A phenylalanine, set between two prolines on a strand of the target, lay beneath side chains from both the first and third binding loops of a nanobody. The target was a DUF6911 family protein from Burkholderiaceae, possibly a single domain of it.

Target sequence: MNMILGGYVLNAEASRTQLHPVVNPDELKLKEYVEIFSSAEGVLAMKVDPEPDFGCVNLTMYSESGCYLLMMSDVIEDGSTNVRTLVDKDKEGGFVTFFGEPFPRRATTTNLNLIFNVFNEFLRGGAVSIDVMP

Starting nanobody: QVQLQESGGGLVQAGGSLRLSCAASGSGVRIIIMGWYRQAPGKEREQVAGILNNSVTSYADSVKGRFTISRDNDTVYLQMNSLKPEDTAVYYCAALAVDFGEDFGLTRYWGQGTQVTVSS

In silico complex, binder last:
Amino acid sequence: MNMILGGYVLNAEASRTQLHPVVNPDELKLKEYVEIFSSAEGVLAMKVDPEPDFGCVNLTMYSESGCYLLMMSDVIEDGSTNVRTLVDKDKEGGFVTFFGEPFPRRATTTNLNLIFNVFNEFLRGGAVSIDVMP
Amino acid sequence: QVQLQESGGGLVQAGGSLRLSCAASGSGVRIIIMGWYRQAPGKEREQVAGILNNSVTSYADSVKGRFTISRDNDTVYLQMNSLKPEDTAVYYCAALAVDFGEDFGLTRYWGQGTQVTVSS
Repeated sequence: MNMILGGYVLNAEASRTQLHPVVNPDELKLKEYVEIFSSAEGVLAMKVDPEPDFGCVNLTMYSESGCYLLMMSDVIEDGSTNVRTLVDKDKEGGFVTFFGEPFPRRATTTNLNLIFNVFNEFLRGGAVSIDVMP
Repeated sequence: QVQLQESGGGLVQAGGSLRLSCAASGSGVRIIIMGWYRQAPGKEREQVAGILNNSVTSYADSVKGRFTISRDNDTVYLQMNSLKPEDTAVYYCAALAVDFGEDFGLTRYWGQGTQVTVSS
């Protein structure tokens, strides 16, 4: 079972620069990739390879304008995919836009350290606590 | 891929209530947000309410306290209370799906709309 870190950065004309895929990154390499999104927009993702029959398969972050949306996808027993997100009950309601689509503000964060910690938890254990991503 | 079927629209007097529902069907994608938009004649389509998964809701200011969105799996509902003539519009169900494949794309699907008419 391998963990593959990848994604892309959006350029000024909305073209994509692919991140070089990293198989089983160490903590320092993960920190390096997460830090790209302190100033860049795009997607950072970690996936399990080969995909397991059940359980967590992918952790994906969308980055735009210093705001982050984090989704984890799970395969459940009937073969369908479930998605979990961050939830911040203390934030005000309303919407924020990610790539032209409105998302509830409470499902987003500006805390890049939180993003790193969640990716690191996923890297080390193949799952993330339901307390963090219900 | 995803088909959305609305129901529950109609004619109602001001102060009345209606309940819209929308069922999503299709395969191969994960619907993460369902919601309702509306479009009155001569106006742009506007978001009315959205729900992420089954719990995180958001509303337009013009409907807060009067409308309630809820969701059960791939069926979304909009309970509309204390209706006003300015709520008259075609109401559209919308679903946002995520493709966790190679491009991580977000795709929005639309229903065909249901007319809500509030008479004074």

That phenylalanine was the target's F103, and it met the binder's I32 and I33 in CDR1 and L96 and L106 in CDR3. All structures and binding outcomes here were computed, and none was measured. Residues are numbered sequentially along each chain, without an antibody numbering scheme. Each variant was built on, and compared with, the best design so far, called the parent sequence.

In terms of predicted binding, L52D+L106P made the binder far inferior to the parent sequence, and no reliable complex emerged. The binder's L52, in CDR2, had rested on the target's T85 and P104, while its L106 had covered the target's Y62, E101 and F103. Aspartate is costly to bury, and proline shortens the side chain and restricts the backbone. Either mutation could have been responsible.

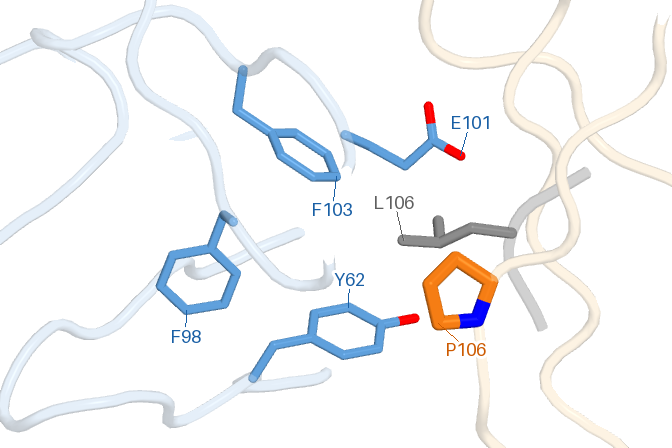
L106P beside the target's Y62, E101 and F103, with the old side chain in gray, the new one in orange and target residues in blue. These views use one predicted model apiece and draw its polar contacts as dashes; the text follows the consensus of the predictions, so the two can differ.

The binder bearing I33V+L52E was predicted to stick far worse than the parent sequence, and could not be placed with confidence. Valine took a carbon from the side chain lying on the target's F103, and glutamate put a charge where leucine had met the target's T85 and P104. Suspicion again fell on burying an acid, though this was not isolated.

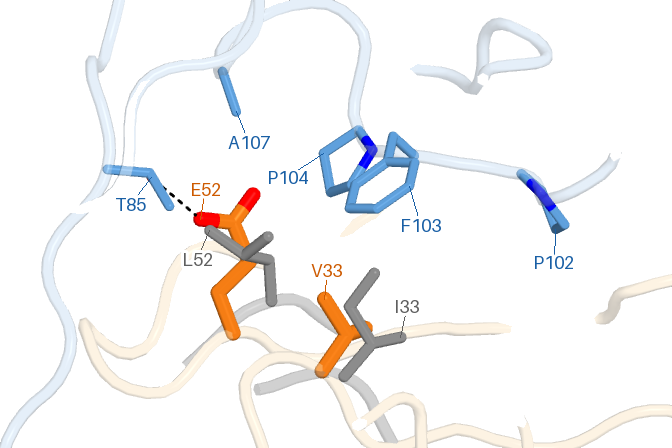
I33V+L52E with the target's T85, F103 and P104.

What G50D did to computed binding was essentially nothing. This CDR2 glycine had only grazed the target's F95, whereas aspartate lay against both F95 and P104. The added contact may have been offset by the cost of shielding a carboxylate from water. The glycine was kept.

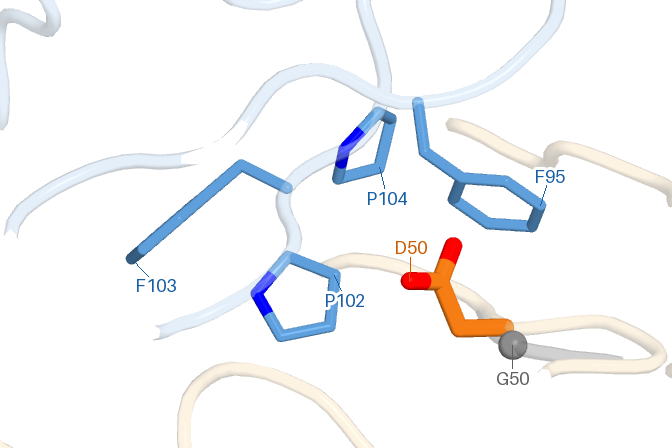
G50D with the target's F95, P102, F103 and P104.

Y59V+F104V left the binder far inferior to the parent sequence in predicted binding, without a dependable bound arrangement. The binder's Y59, in CDR2, had scarcely reached the target's F95. Its F104, in CDR3, had nestled among the target's V43, A45, T60 and Y62, with a backbone hydrogen bond to Y62. Losing that ring seemed the likelier cause, although both mutations came together.

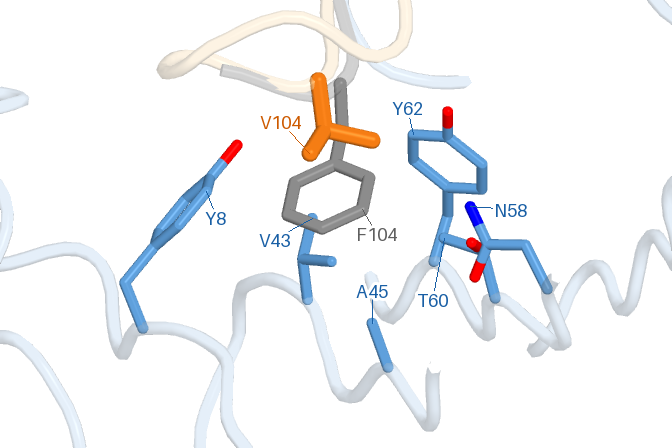
F104V with the target's V43, A45, T60 and Y62.

The binder carrying R108W was expected to hold the target far less well than the parent sequence, and the model found no convincing fit. In CDR3, arginine had lain along the target's E101 and formed a salt bridge with it. Tryptophan removed the charge, but it also replaced a flexible chain with a broad, rigid ring system that may have been hard to accommodate.

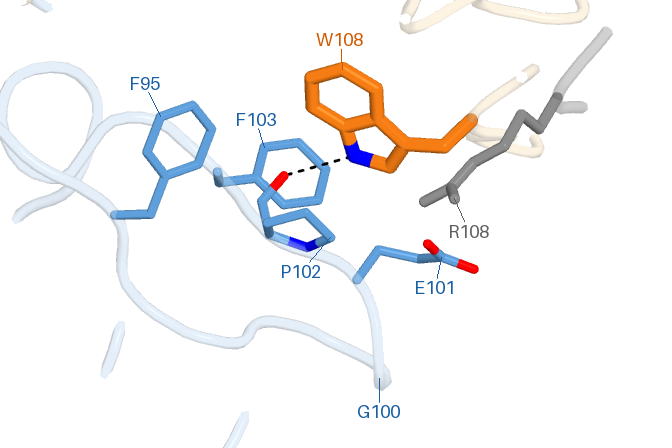
R108W with the target's G100, E101 and P102.

The effect of F104I on modelled binding was a large reduction, with the binder's placement left uncertain. Isoleucine preserved the greasy character of the side chain that had sat among the target's V43, A45, T60 and Y62, but it is shorter and branches next to the backbone. This patch apparently needed the reach and flat face of a ring, which would also account for the result with valine.

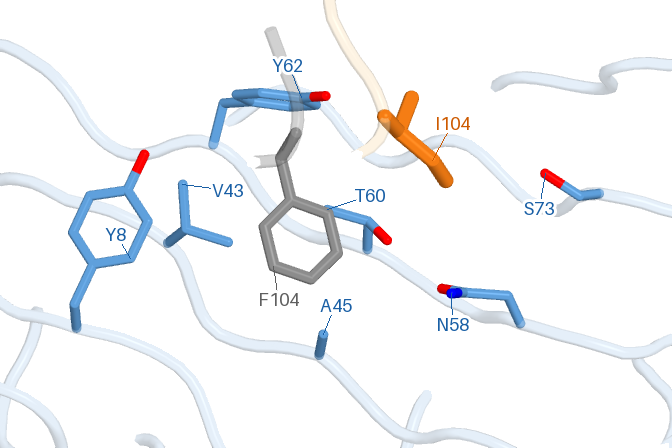
F104I with the target's Y8, V43, A45, T60 and Y62.

In predicted binding, I32V+G101R made the binder superior to the parent sequence. Isoleucine had touched the target's M71, V83 and F103, and the smaller valine retained only V83. In CDR3, a glycine with no lasting contact became an arginine that formed a salt bridge with the target's E51. The bridge was the visible gain, but trimming the CDR1 side chain might also have eased the fit. Both mutations were carried forward.

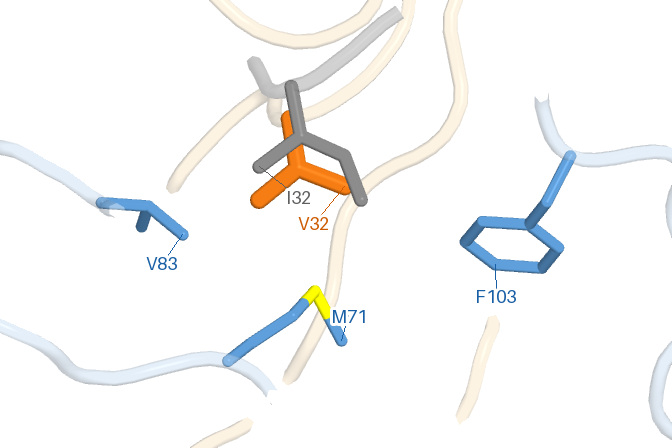
I32V with the target's M71, V83 and F103.

The binder with R30G+R101L was predicted to stick less well than this new parent sequence. Its R30, in CDR1, had lain across the target's T81 and V83 and hydrogen-bonded to the backbone of T81, whereas glycine only brushed them. Leucine gave up the bridge to the target's E51 and found no stable partner. The binder's N53 also lost its hydrogen bond to the backbone of the target's V83. A looser hold on that strand was a plausible cause, though neither mutation was tested alone.

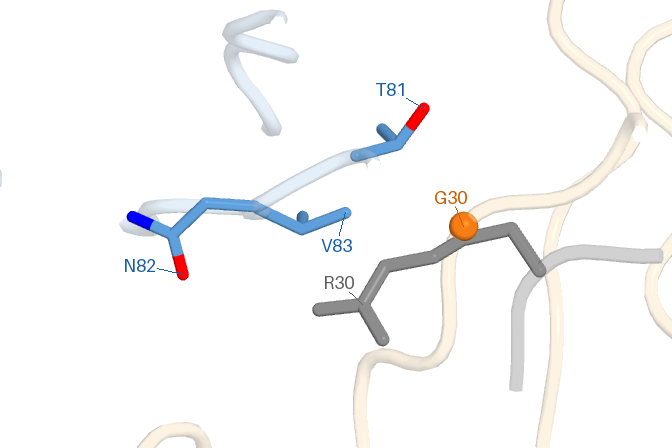
R30G with the target's T81, N82 and V83.

What S58G did to computed binding was improve it greatly. The CDR2 serine had pressed against the target's G94, F95 and P104, while glycine made only glancing contact there. Its neighbors gained, however: the binder's Y59 formed a backbone-to-backbone hydrogen bond with the target's G93, and the binder's V56 reached the target's A107. Removing a side chain probably let the two main chains settle together at the target's glycine-rich loop. This variant became the parent sequence.

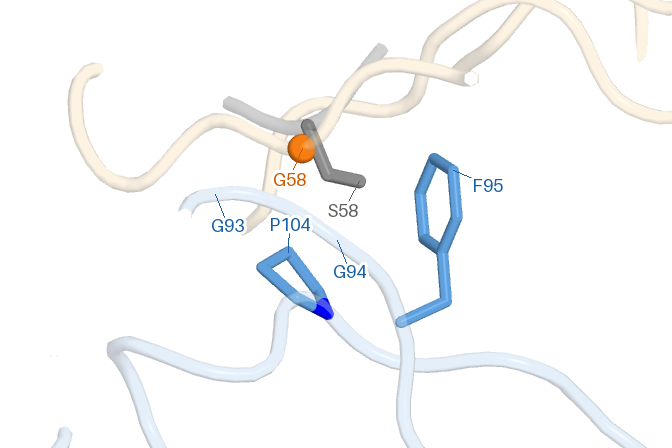
S58G with the target's G93, G94, F95 and P104.

L106F+R108D put the binder on par with the parent sequence in predicted binding. Phenylalanine kept leucine's contacts with the target's Y62, E101 and F103 and added F99. Aspartate replaced the salt bridge to the target's E101 with a nearby like charge. A gain and a loss may have cancelled, but the bridge was evidently dispensable in this setting, which pointed to bulk as tryptophan's earlier problem. Neither mutation was kept.

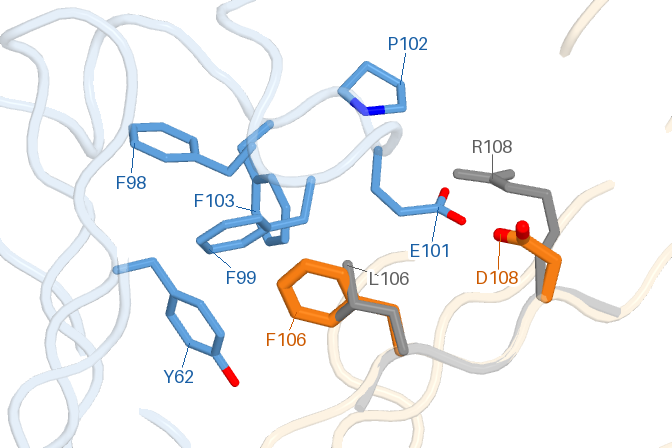
L106F+R108D with the target's Y62, F99, E101 and F103.

The binder bearing I33L+N53K was expected to hold the target better than the parent sequence. Leucine kept isoleucine's contact with the target's F103 and extended to P104. In CDR2, asparagine had hydrogen-bonded to the target's N82 and the backbone of V83; the longer lysine lay along V83 and bonded to the backbone of T81.

The surrounding residues shifted too. The binder's V32 reached the target's M71, its N54 bonded to the target's T85, and its L52 traded T85 for F103, while its V56 left the target's P104 and A107. The improvement may have come from this broader resettling and could not be assigned to one mutation. Both were carried forward.

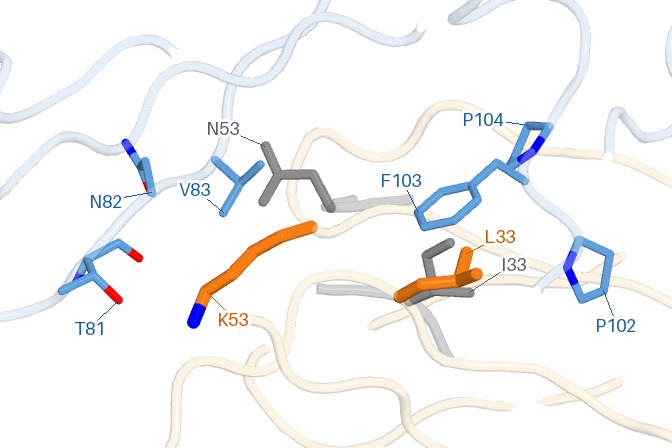
I33L+N53K with the target's T81, N82, V83, F103 and P104.

The effect of L52K+L96F on modelled binding was a steep fall, and no trustworthy complex was obtained. The binder's L52 had lain on the target's F103 and P104, and its L96 on the target's E101 and F103. Lysine brought charge to a nonpolar surface, while phenylalanine may have crowded it. Charges of both signs at binder position 52 had now accompanied large losses, though always alongside another mutation.

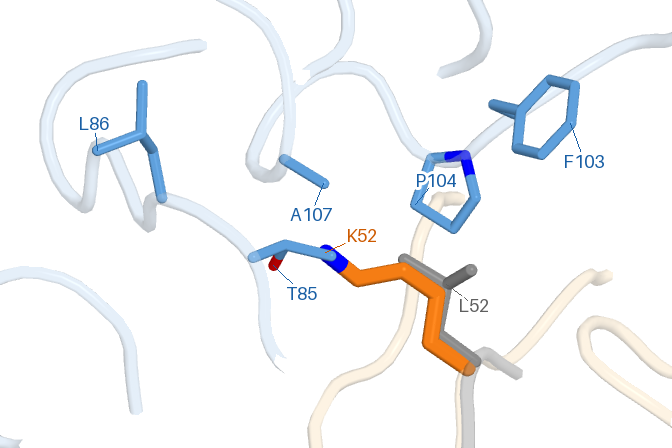
L52K, laid onto the parent sequence's pose, with the target's T85, F103, P104 and A107.

In terms of predicted binding, R101D left the binder level with the parent sequence. The salt bridge with the target's E51 gave way to two acids close together, a change the contacts alone would mark as harmful. Perhaps water screened the charges. The result cast doubt on the bridge as the source of the gain from I32V+G101R. Arginine stayed.

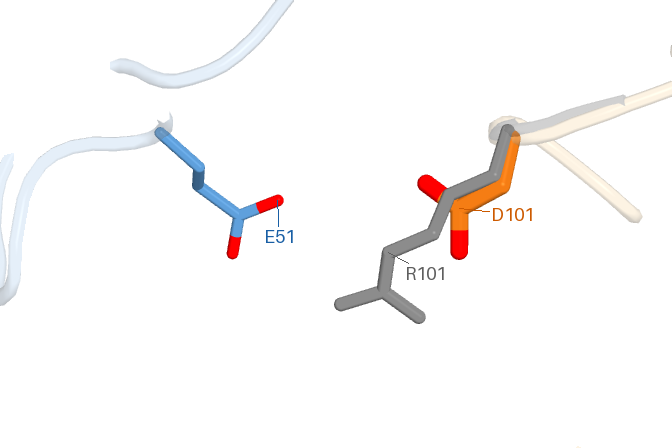
R101D with the target's E51.

The binder carrying R101K+R108Y was predicted to stick worse than the parent sequence. Lysine preserved the bridge to the target's E51, while tyrosine lay against the target's E101 without pairing with its charge. Elsewhere, the binder's K53 gained contact with the target's N82, and its L106 gained the target's F103 as its L52 lost it. Since position 101 had tolerated even charge reversal, the ring at 108 was the likelier liability, in keeping with R108W.

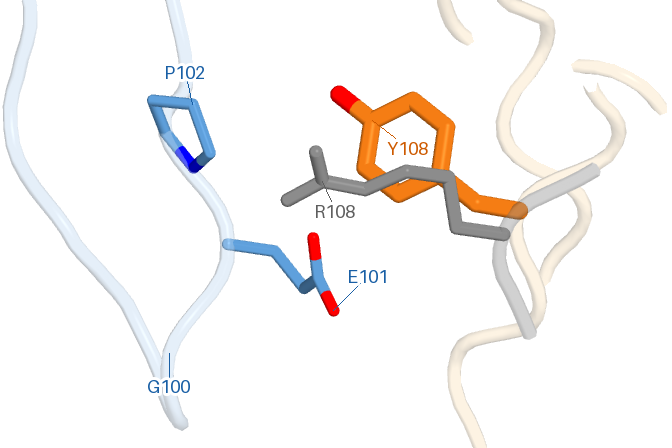
R108Y with the target's G100, E101 and P102.

What L52Y did to computed binding was reduce it. Tyrosine kept leucine's contacts with the target's F103 and P104 and added T85 and A107. The binder's Y59 also gained a backbone bond with the target's G94, and its F104 gained contact with the target's Y62. However, the binder's K53 left the target's V83, its V56 left the target's R106, and its K64 came near the like charge of that arginine. The larger ring seemed to enlarge its own footprint by displacing its neighbors, and leucine was retained.

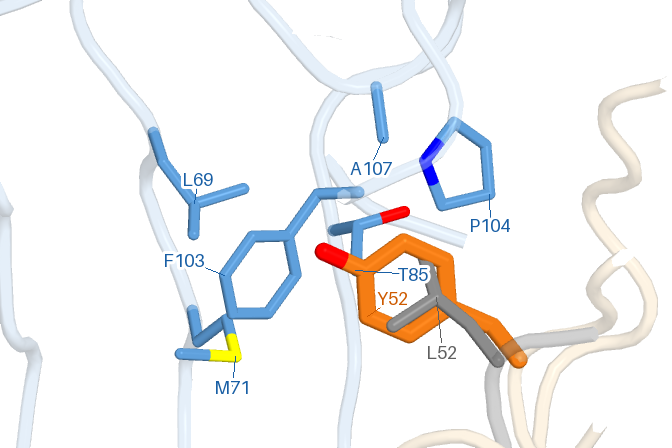
L52Y with the target's T85, F103, P104 and A107.

The best design overall combined I32V, I33L, N53K, S58G and G101R. It was predicted to bind far better than the starting nanobody, with a confidently modelled interface.

Final sequence: QVQLQESGGGLVQAGGSLRLSCAASGSGVRIVLMGWYRQAPGKEREQVAGILKNSVTGYADSVKGRFTISRDNDTVYLQMNSLKPEDTAVYYCAALAVDFREDFGLTRYWGQGTQVTVSS

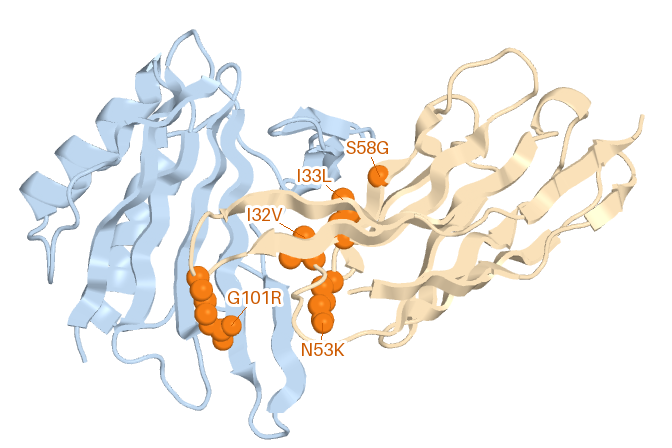
The final complex, with the target in pale blue, the binder in pale orange and side chains that differ from the start as orange spheres.

The predictions favored a binder that covered the target's F103 and P104 with medium-sized aliphatic side chains, here leucines at binder positions 33, 52 and 96. They favored phenylalanine at binder position 104, against the target's V43, A45 and T60, and glycine at binder position 58, where the main chain could approach the target's G93. Long side chains able to donate hydrogen bonds, the binder's R30 and K53, suited the target's strand at T81 and V83, with the binder's small V32 alongside, though these were changed only in paired mutations.

Salt bridges to the target's E51 and E101 were present in the best design, but each could be lost without a predicted net penalty in at least one variant. The changes to avoid were a smaller branched side chain at binder position 104, a bulky ring at 52 or 108 and, on less direct evidence, a charge at 52.